The target is a CoA-binding domain-containing protein from Thermoplasmatales archaeon I-plasma.

Target sequence: MSILVNENTRILVQGITGHQGSFNAIQMQKFGSKVVAGTSPGKGGTEVSGIPVYNTVRDALVEKPNATFISVAAPYVLDAAKEAMYSGIDLIYILTEKVPYQDTMKIVSLANKLGKKVLGPNGPGATSPVLLQAWDNA

Starting binder: SSYKREIKMGIFIILLIYVQREQPPDIDEVMEAIADFFREQGINAYIDKDGNLVVVLKDGEEVVVSREEIKEEFEDLRRGLNQ

The two are predicted to dock like this:
């Protein structure tokens, strides 16, 4: 499994109705990526830039996403990551900054247990020494 | 080819992560983060003496992405985010 997005990647955006979530979804569409669904609790049945919005990741599975970009507020990232991983999504990108370190470690621990790939929340290398490196633990 | 598109998508993903930080790093730190991202995936990548990203493909072909191109994309994304 590659962490690079390619022609076969079907992207879910969690937190799609927020300012950053909608920005991320639109930028990925402009780039030419297949953004097939978004989630925002209580917003199911709406759309963002033509992308169908669901209440939960499980509901969004009808669109067959295989990667998620998480843009929910930092206190909710752990739950969003768990939701995605338990729903069978294999590739997890966390765009949200300032996720509590303890939550980051729980996300990495769960991803390693389930064989999932995680990037973020503190990104690779440059200004934050905390990396989610589920790939690297194999 | 699909490799060039995947490289550009990888750069784009890293830029999305860093543009959303309250204190975004300088472009040279972003460039190194991009190279680290590729290296963590087993892809040979480095920053050359001019500050450009070099990604070396399996066949030995080099894809060079300029520091200035990446800086412009980063700034464009940041402007878009703040609107």
């Amino acid at each position: 499994m590659s962490i690079l997005v390619n022609e076969n990647t079907r992207i879910l955006v969690q937190g799609i109705t927020g300012h950053q979530g909608s920005f991320n979804a639109i930028q990925m569409q402009k780039f030419g990526s297949k953004v097939v669904a978004g989630t925002s609790p209580g917003k199911g049945g709406t759309e963002v830039s033509g992308i169908p919005v669901y209440n939960t990741v499980r509901d969004a599975l009808v669109e067959k996403p295989n990667a998620t970009f998480i843009s929910v507020a930092a206190p909710y990232v752990l739950d969003a990551a768990k939701e995605a991983m338990y729903s069978g999504i294999d590739l997890i990108y966390i765009l949200t900054e300032k996720v509590p370190y303890q939550d980051t470690m729980k996300i990495v621990s769960l991803a390693n247990k389930l064989g999932k790939k995680v990037l973020g929340p503190n990104g690779p290398g440059a200004t934050s020494p905390v990396l989610l490196q589920a790939w690297d633990n194999a | 080819s699909s490799y060039k598109r995947e490289i550009k998508m990888g750069i784009f993903i890293i830029l999305l992560i860093y543009v959303q930080r309250e204190q975004p790093p300088d472009i040279d730190e972003v460039m190194e983060a991009i190279a680290d991202f590729f290296r963590e995936q087993g892809i040979n990548a480095y920053i050359d003496k001019d500050g450009n990203l070099v990604v070396v493909l399996k066949d030995g072909e080099e894809v060079v992405v300029s520091r200035e191109e990446i800086k412009e994309e980063f700034e464009d994304l940041r402007r878009g985010l703040n609107q």

All structures and binding outcomes here are predictions, with no experimental measurements behind them.

Problem: In the starting binder, the first parent sequence, F12 in helix 1 lies against target Q27, M28 and F31. Loop residue E22 engages target E97 and K98, and F38 in helix 2 touches target L4. What do F12→R, E22→W and F38→I do?

Solution: The candidate is expected to be a much weaker binder. R12 keeps only target F31, W22 loses the salt bridge to K98, and I38 leaves L4. A charge probably suits the largely nonpolar patch at position 12 poorly, though any of these mutations could contribute.

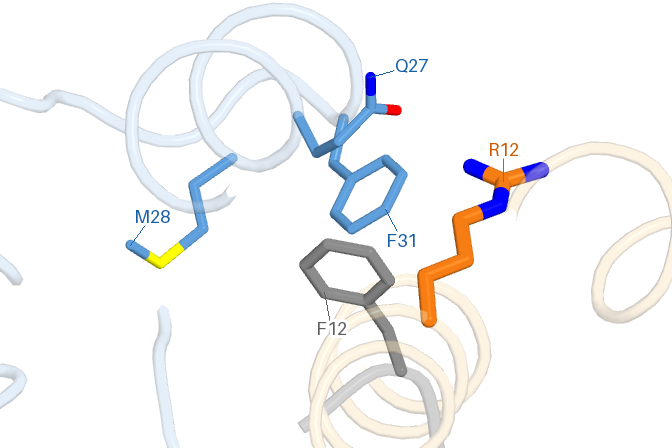
F12→R near target Q27, M28 and F31, with the old side chain gray, the new one orange and target residues blue. The close-ups each come from a single predicted structure, whose polar contacts are dashed; the text goes by what most predictions agree on, which may be fewer bonds.

Problem: From the same parent sequence and contacts, what about F12→Y with E22→W?

Solution: The predicted effect is negative. Y12 hydrogen-bonds to the backbone of target Q27 but loses F31, while W22 touches target K98 without a salt bridge. The new bond may not repay those losses.

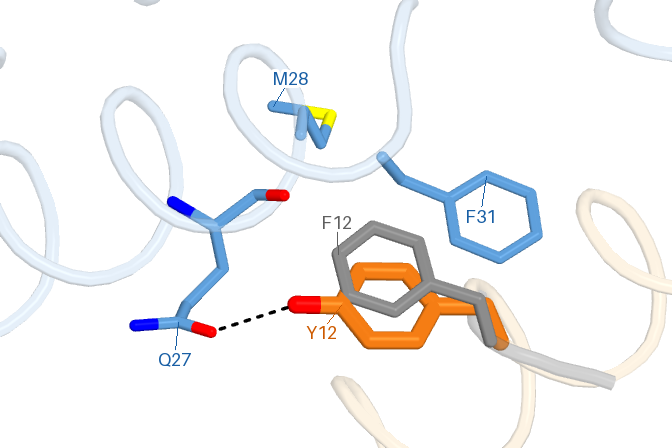
F12→Y beside target Q27, M28 and F31.

Problem: Binder E6 touches target N6, I14 has no lasting contact, and E22 pairs with target K98. How do E6→A, I14→V and E22→K fare?

Solution: This is a poorer predicted binder, and its position shifts. A6 only grazes target W135, V14 remains free, and K22 loses K98. Reversing the charge that paired with that lysine may contribute.

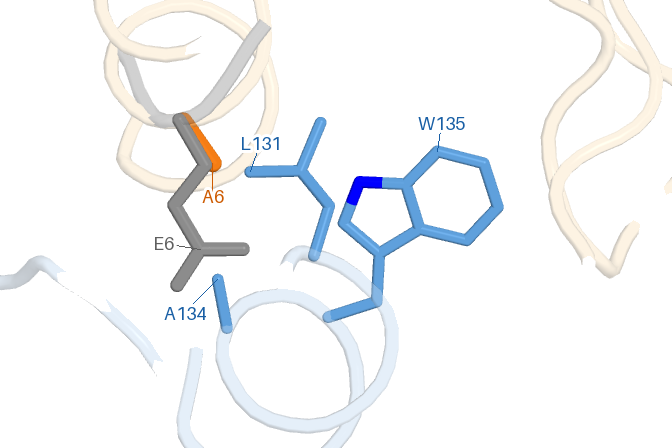
E6→A near target L131, A134 and W135, with the old binder laid onto the new pose.

Problem: Binder R5 hydrogen-bonds to the backbone of target G32, binder Q20 to target N24, and L77 in helix 3 rests on target Q27. What follows from R5→V, Q20→D and L77→K?

Solution: The combination is computed to be strongly unfavorable. Both hydrogen bonds vanish, K77 moves to target F31, and binder F12 slips off target Q27 and M28. Losing several anchors at once probably explains the shifted pose.

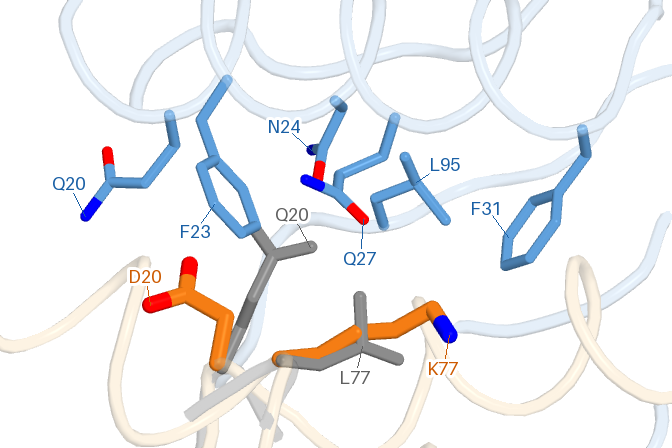
Q20→D and L77→K near target Q20, N24, Q27 and F31.

Problem: Binder L16 in helix 1 skims target F23, N24 and M28. L81 in helix 3 meets target F23 and bonds through its backbone to H19, while E22 still engages target E97 and K98. What about L16→Y, E22→D and L81→M?

Solution: The result is a far poorer predicted binder. Y16 reaches target Q20, N24 and L95, but D22 loses its partners and M81 loses H19. The pose shifts and binder Q20 loses its bond to target N24, suggesting that the ring crowds its neighbors.

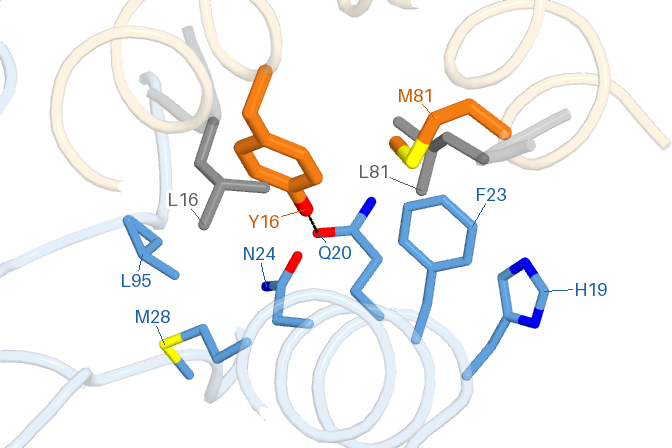
L16→Y and L81→M among target H19, Q20, F23, N24 and L95.

Problem: With those same original contacts, what do E22→T and L81→Y do?

Solution: The candidate is expected to be a stronger binder and becomes the parent sequence. Y81 keeps the backbone bond to target H19, covers H19, Q20 and F23, and hydrogen-bonds to target Q20. A ring with a polar tip plausibly suits this mixed surface. T22 gives up the salt bridge to target K98, so that pairing appears dispensable.

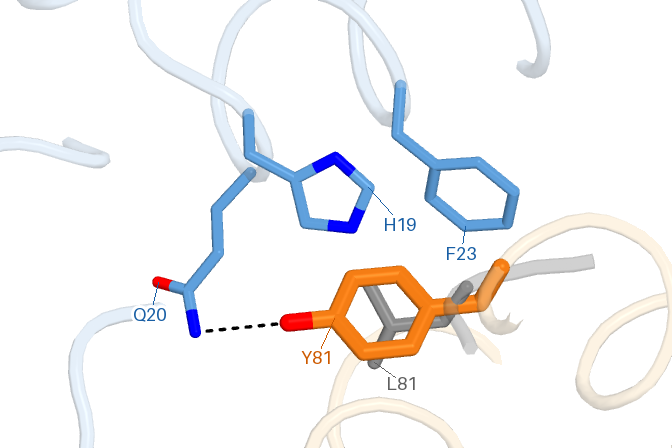
L81→Y beside target H19, Q20 and F23.

Problem: Binder L16 now contacts target F23 and Q27, V19 grazes F23, and loop residue R21 lies against target E97. How do L16→F, V19→A and R21→K fare?

Solution: The predicted effect is strongly negative. F16 reaches target N24, M28, F69 and L95, while A19 loses contact and K21 retains little. Binder I13, I17 and Q20 all lose interactions, so a ring at 16 again seems to gain contacts at its neighbors' expense.

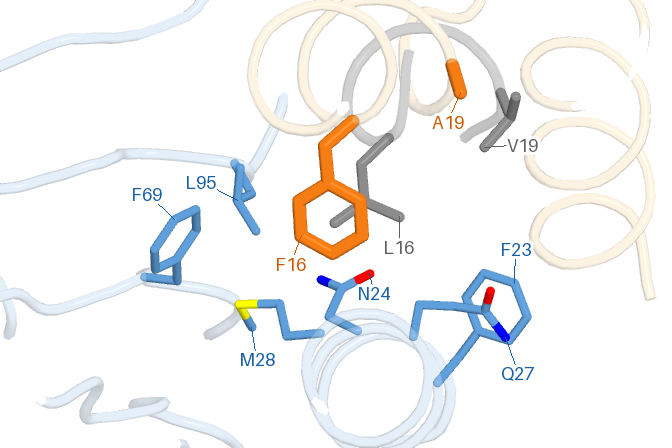
L16→F and V19→A near target F23, N24, M28, F69 and L95.

Problem: Binder F38 now only brushes target L4, and Y81 covers target H19, Q20 and F23. What about F38→R with Y81→H?

Solution: A much weaker binder is expected. H81 keeps target Q20 and F23 but loses H19, and R38 remains marginal. The smaller ring may cover too little, or the charge may disturb the binder's own hydrophobic packing.

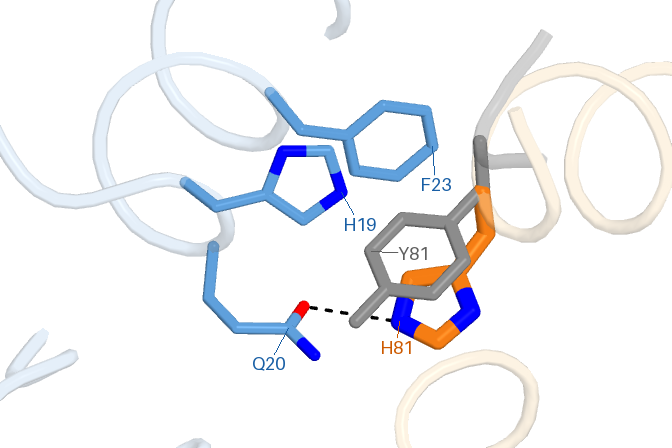
Y81→H beside target H19, Q20 and F23.

Problem: In helix 1, binder E6 touches target N6 and G10 has no partner. In helix 3, G80 grazes target F23. What follows from E6→L, G10→N and G80→E?

Solution: The trio is computed to be favorable and is carried forward. L6 keeps target N6, while N10 meets L4 and V5 and hydrogen-bonds to the V5 backbone. E80 lies on target F23, bonds to Q27 and forms a salt bridge with K30. Both glycines probably left useful space empty, though no mutation can be credited alone.

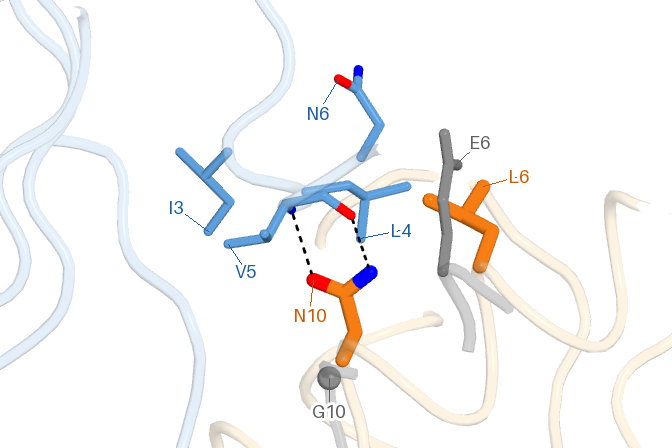
E6→L and G10→N along target I3, L4, V5 and N6.

Problem: Binder I17 in helix 1 contacts target L119, and Q41 in helix 2 contacts target I3. What do I17→M and Q41→N do?

Solution: Predicted binding is essentially unchanged, and the parent sequence stays. M17 keeps target L119 and adds P129, while N41 bonds to the I3 backbone and touches L4. Each replacement preserves the chemical character, which may explain the tolerance.

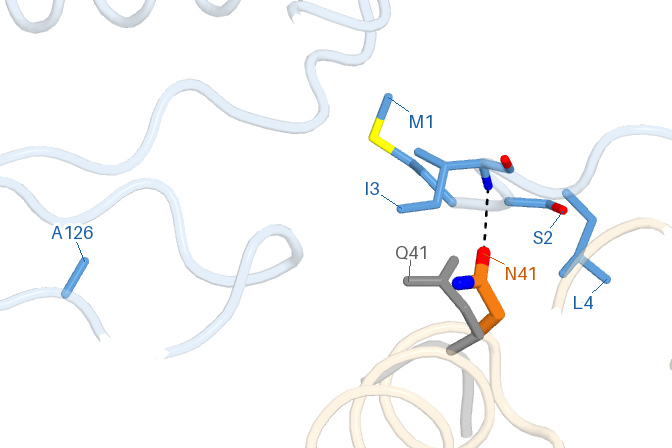
Q41→N beside target S2, I3 and L4.

Problem: Binder Y18 in helix 1 currently has no stable partner, and E40 in helix 2 touches target L131. How do Y18→R and E40→D fare?

Solution: The candidate is a poorer predicted binder. Neither new residue holds the target, and binder E80 loses target F23. Aspartate may be too short to reach L131, but the contacts explain little more.

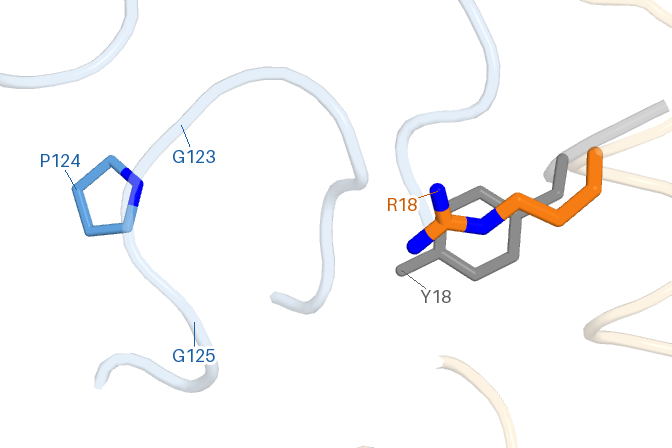
Y18→R near target G123, P124 and G125.

Problem: Binder L16 sits against target Q27 and M28, while Y18 remains unengaged. What about L16→D with Y18→F?

Solution: The pair is computed to be highly unfavorable. D16 makes only faint contacts, F18 finds none, and binder Q20 loses its bond to target N24. A likely cost is placing a short, charged group where leucine supplied nonpolar contact.

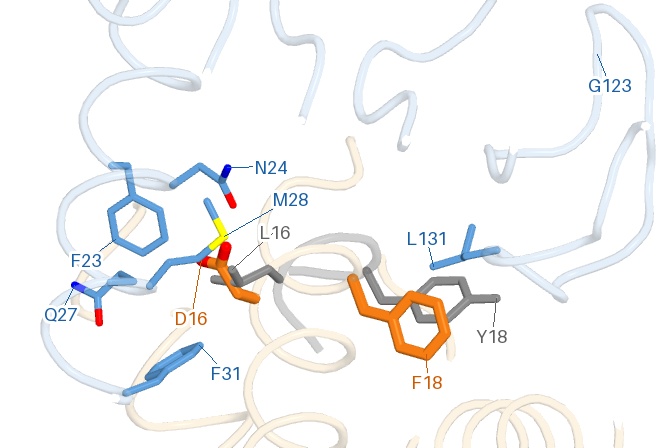
L16→D and Y18→F near target F23, N24, Q27, M28 and G123.

Problem: Binder R5 now skims target F31 and G32, F38 touches target L4, and L77 touches target Q27. What follows from R5→Y, F38→H and L77→V?

Solution: The predicted effect is large and negative. Y5 bonds to the backbone of target F31 and V77 adds F23, but H38 leaves L4, as does the side chain of binder N10. Binder F12 also loses target M28. Poorer hydrophobic packing may outweigh the gains.

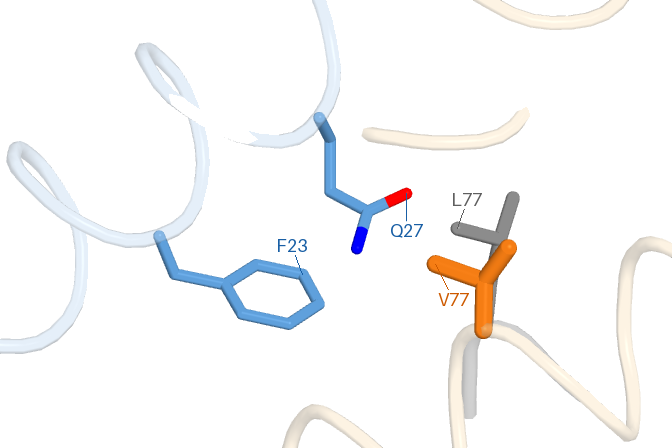
L77→V beside target F23 and Q27.

Problem: Binder M9 in helix 1 contacts target V5, N6 and F31, and F12 covers target Q27, M28 and F31. E72 in helix 3 has no partner. What do M9→Q, F12→L and E72→K do?

Solution: This is a better predicted binder and the new parent sequence. Q9 hydrogen-bonds to the backbones of target F31 and G32, L12 keeps all three partners, and K72 stays free. Binder I14 and I17 gain target P124 and G123, respectively. The new bonds and a smaller hydrophobic residue may together seat helix 1 better.

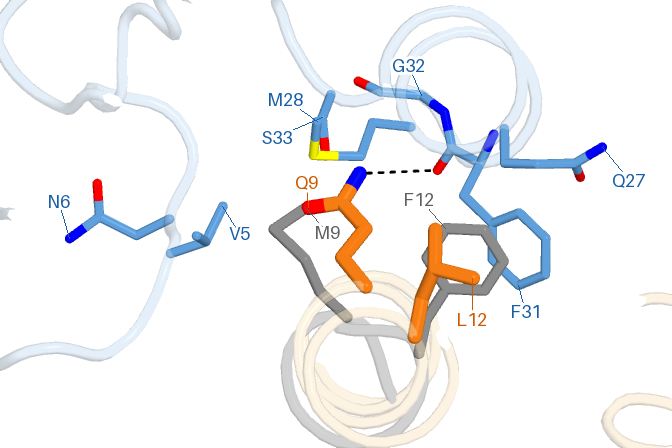
M9→Q and F12→L near target Q27, M28, F31 and G32.

Problem: Binder I17 now touches target L95, L119, G123 and P124. Q41 hydrogen-bonds to target S2 and the I3 backbone, while D36 in helix 2 is unengaged. How do I17→M, D36→N and Q41→N fare?

Solution: The predicted effect is about neutral, so none is kept. M17 retains target L95 and picks up N122, N41 keeps the I3 bond but loses S2, and N36 stays free. Gains and losses apparently balance.

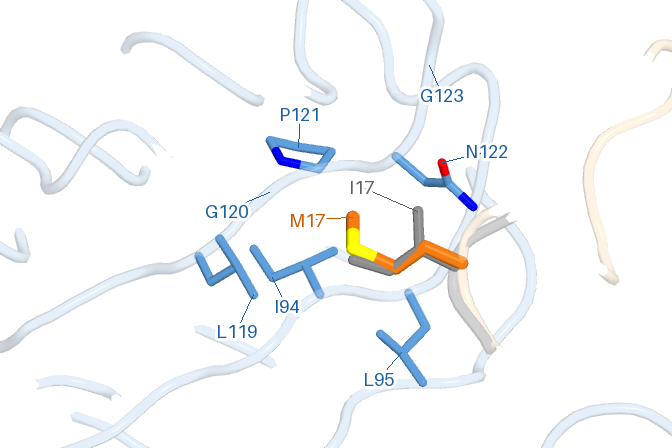
I17→M near target L95, L119, N122 and G123.

Problem: Binder N10 holds target L4 and V5, L16 meets target F23, N24 and Q27, and E73 in helix 3 touches target F31. What about N10→R, L16→A and E73→R?

Solution: The candidate is expected to be a far weaker binder. R10 preserves its contacts, but A16 trades target F23 and N24 for F31, and R73 nearly leaves F31. The pose shifts and binder L12 loses target Q27 and M28. Alanine may be too small to hold helix 1 in place.

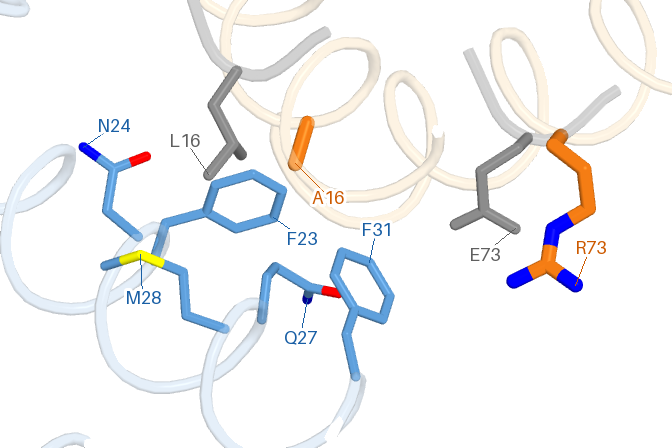
L16→A and E73→R near target F23, N24, Q27 and F31.

Problem: Binder L12 covers target Q27, M28 and F31, E40 now lacks a partner, and Q41 bonds to target S2 and I3. What follows from L12→P, E40→D and Q41→M?

Solution: The set is computed to be unfavorable. P12 keeps only target F31, D40 grazes L131, and M41 touches I3 and L4 without hydrogen bonds. The binder shifts and its Q9 loses both bonds to the target backbone, perhaps because proline distorts helix 1.

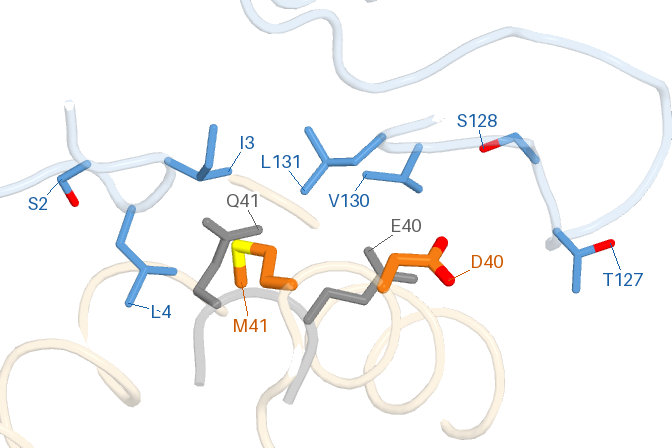
Q41→M and E40→D near target S2, I3, L4 and L131.

Problem: Binder F37 in helix 2 spans target I3, L4 and L119, E73 touches target F31, and Y81 covers target H19, Q20 and F23. What do F37→I, E73→Q and Y81→F do?

Solution: A weaker binder is expected, with a shifted pose. Q73 and F81 preserve their contacts, whereas I37 only brushes target L4 and L119. That points tentatively to the missing ring at 37.

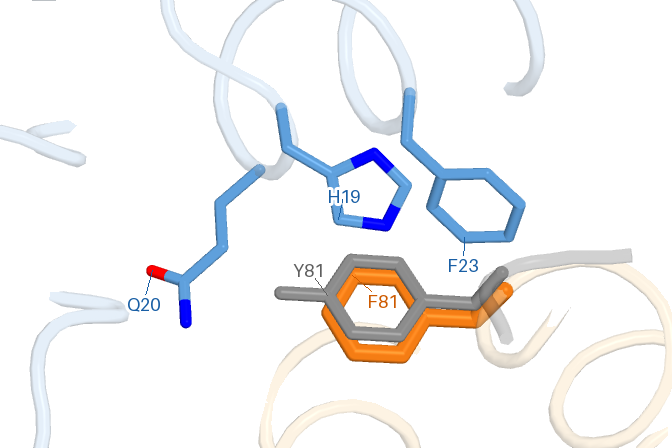
Y81→F beside target H19, Q20 and F23.

Problem: Binder L12 and F37 each cover the three target residues just described. How do L12→E and F37→M fare?

Solution: The predicted effect is negative. The pose shifts, leaving E12 with only target F31 and M37 with only target L4. Charge again seems ill suited to position 12, and methionine may lack the breadth of phenylalanine.

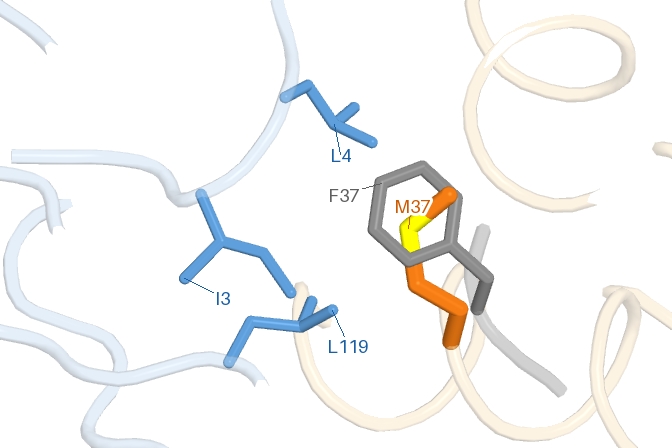
F37→M near target I3, L4 and L119.

The best design carries E6→L, M9→Q, G10→N, F12→L, E22→T, E72→K, G80→E and L81→Y. It is expected to be a much stronger binder than the start, and its interface is predicted with confidence.

Final binder: SSYKRLIKQNILIILLIYVQRTQPPDIDEVMEAIADFFREQGINAYIDKDGNLVVVLKDGEEVVVSREEIKKEFEDLRREYNQ

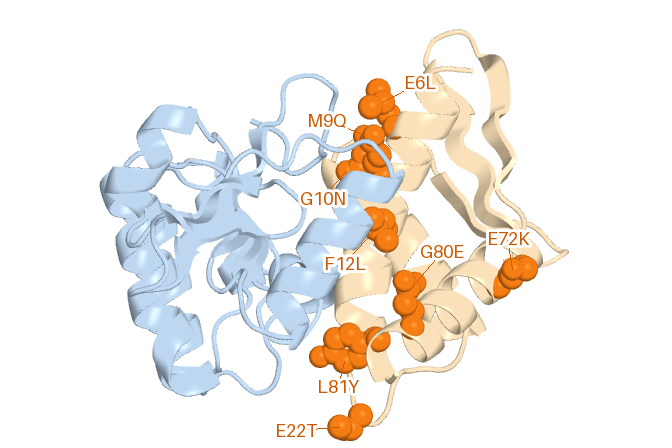
The final complex, with the target pale blue, the binder pale orange and side chains that differ from the start as orange spheres.

Because mutations came in groups, individual preferences are inferences. The predictions favor a hydrophobic face on binder helix 1: L12 against target M28 and F31, I13 against V5, F69 and Y93, L16 against F23, N24 and Q27, and isoleucine or methionine at 17 near L95. Binder amides border this face, with Q9 bonding to the backbone of target F31 and G32, N10 to that of V5, and binder Q20 to target N24.

In helix 2, they favor phenylalanines at 37 and 38 around target L4, and an amide at 41 for the I3 backbone. In helix 3, they favor L77 by target F23 and Q27, an acid at 80 facing K30, and a large aromatic, preferably tyrosine, at 81 over H19, Q20 and F23. They argue against charge, tyrosine or proline at binder position 12, against rings, aspartate or alanine at 16, and against replacing either phenylalanine in the 37–38 pair.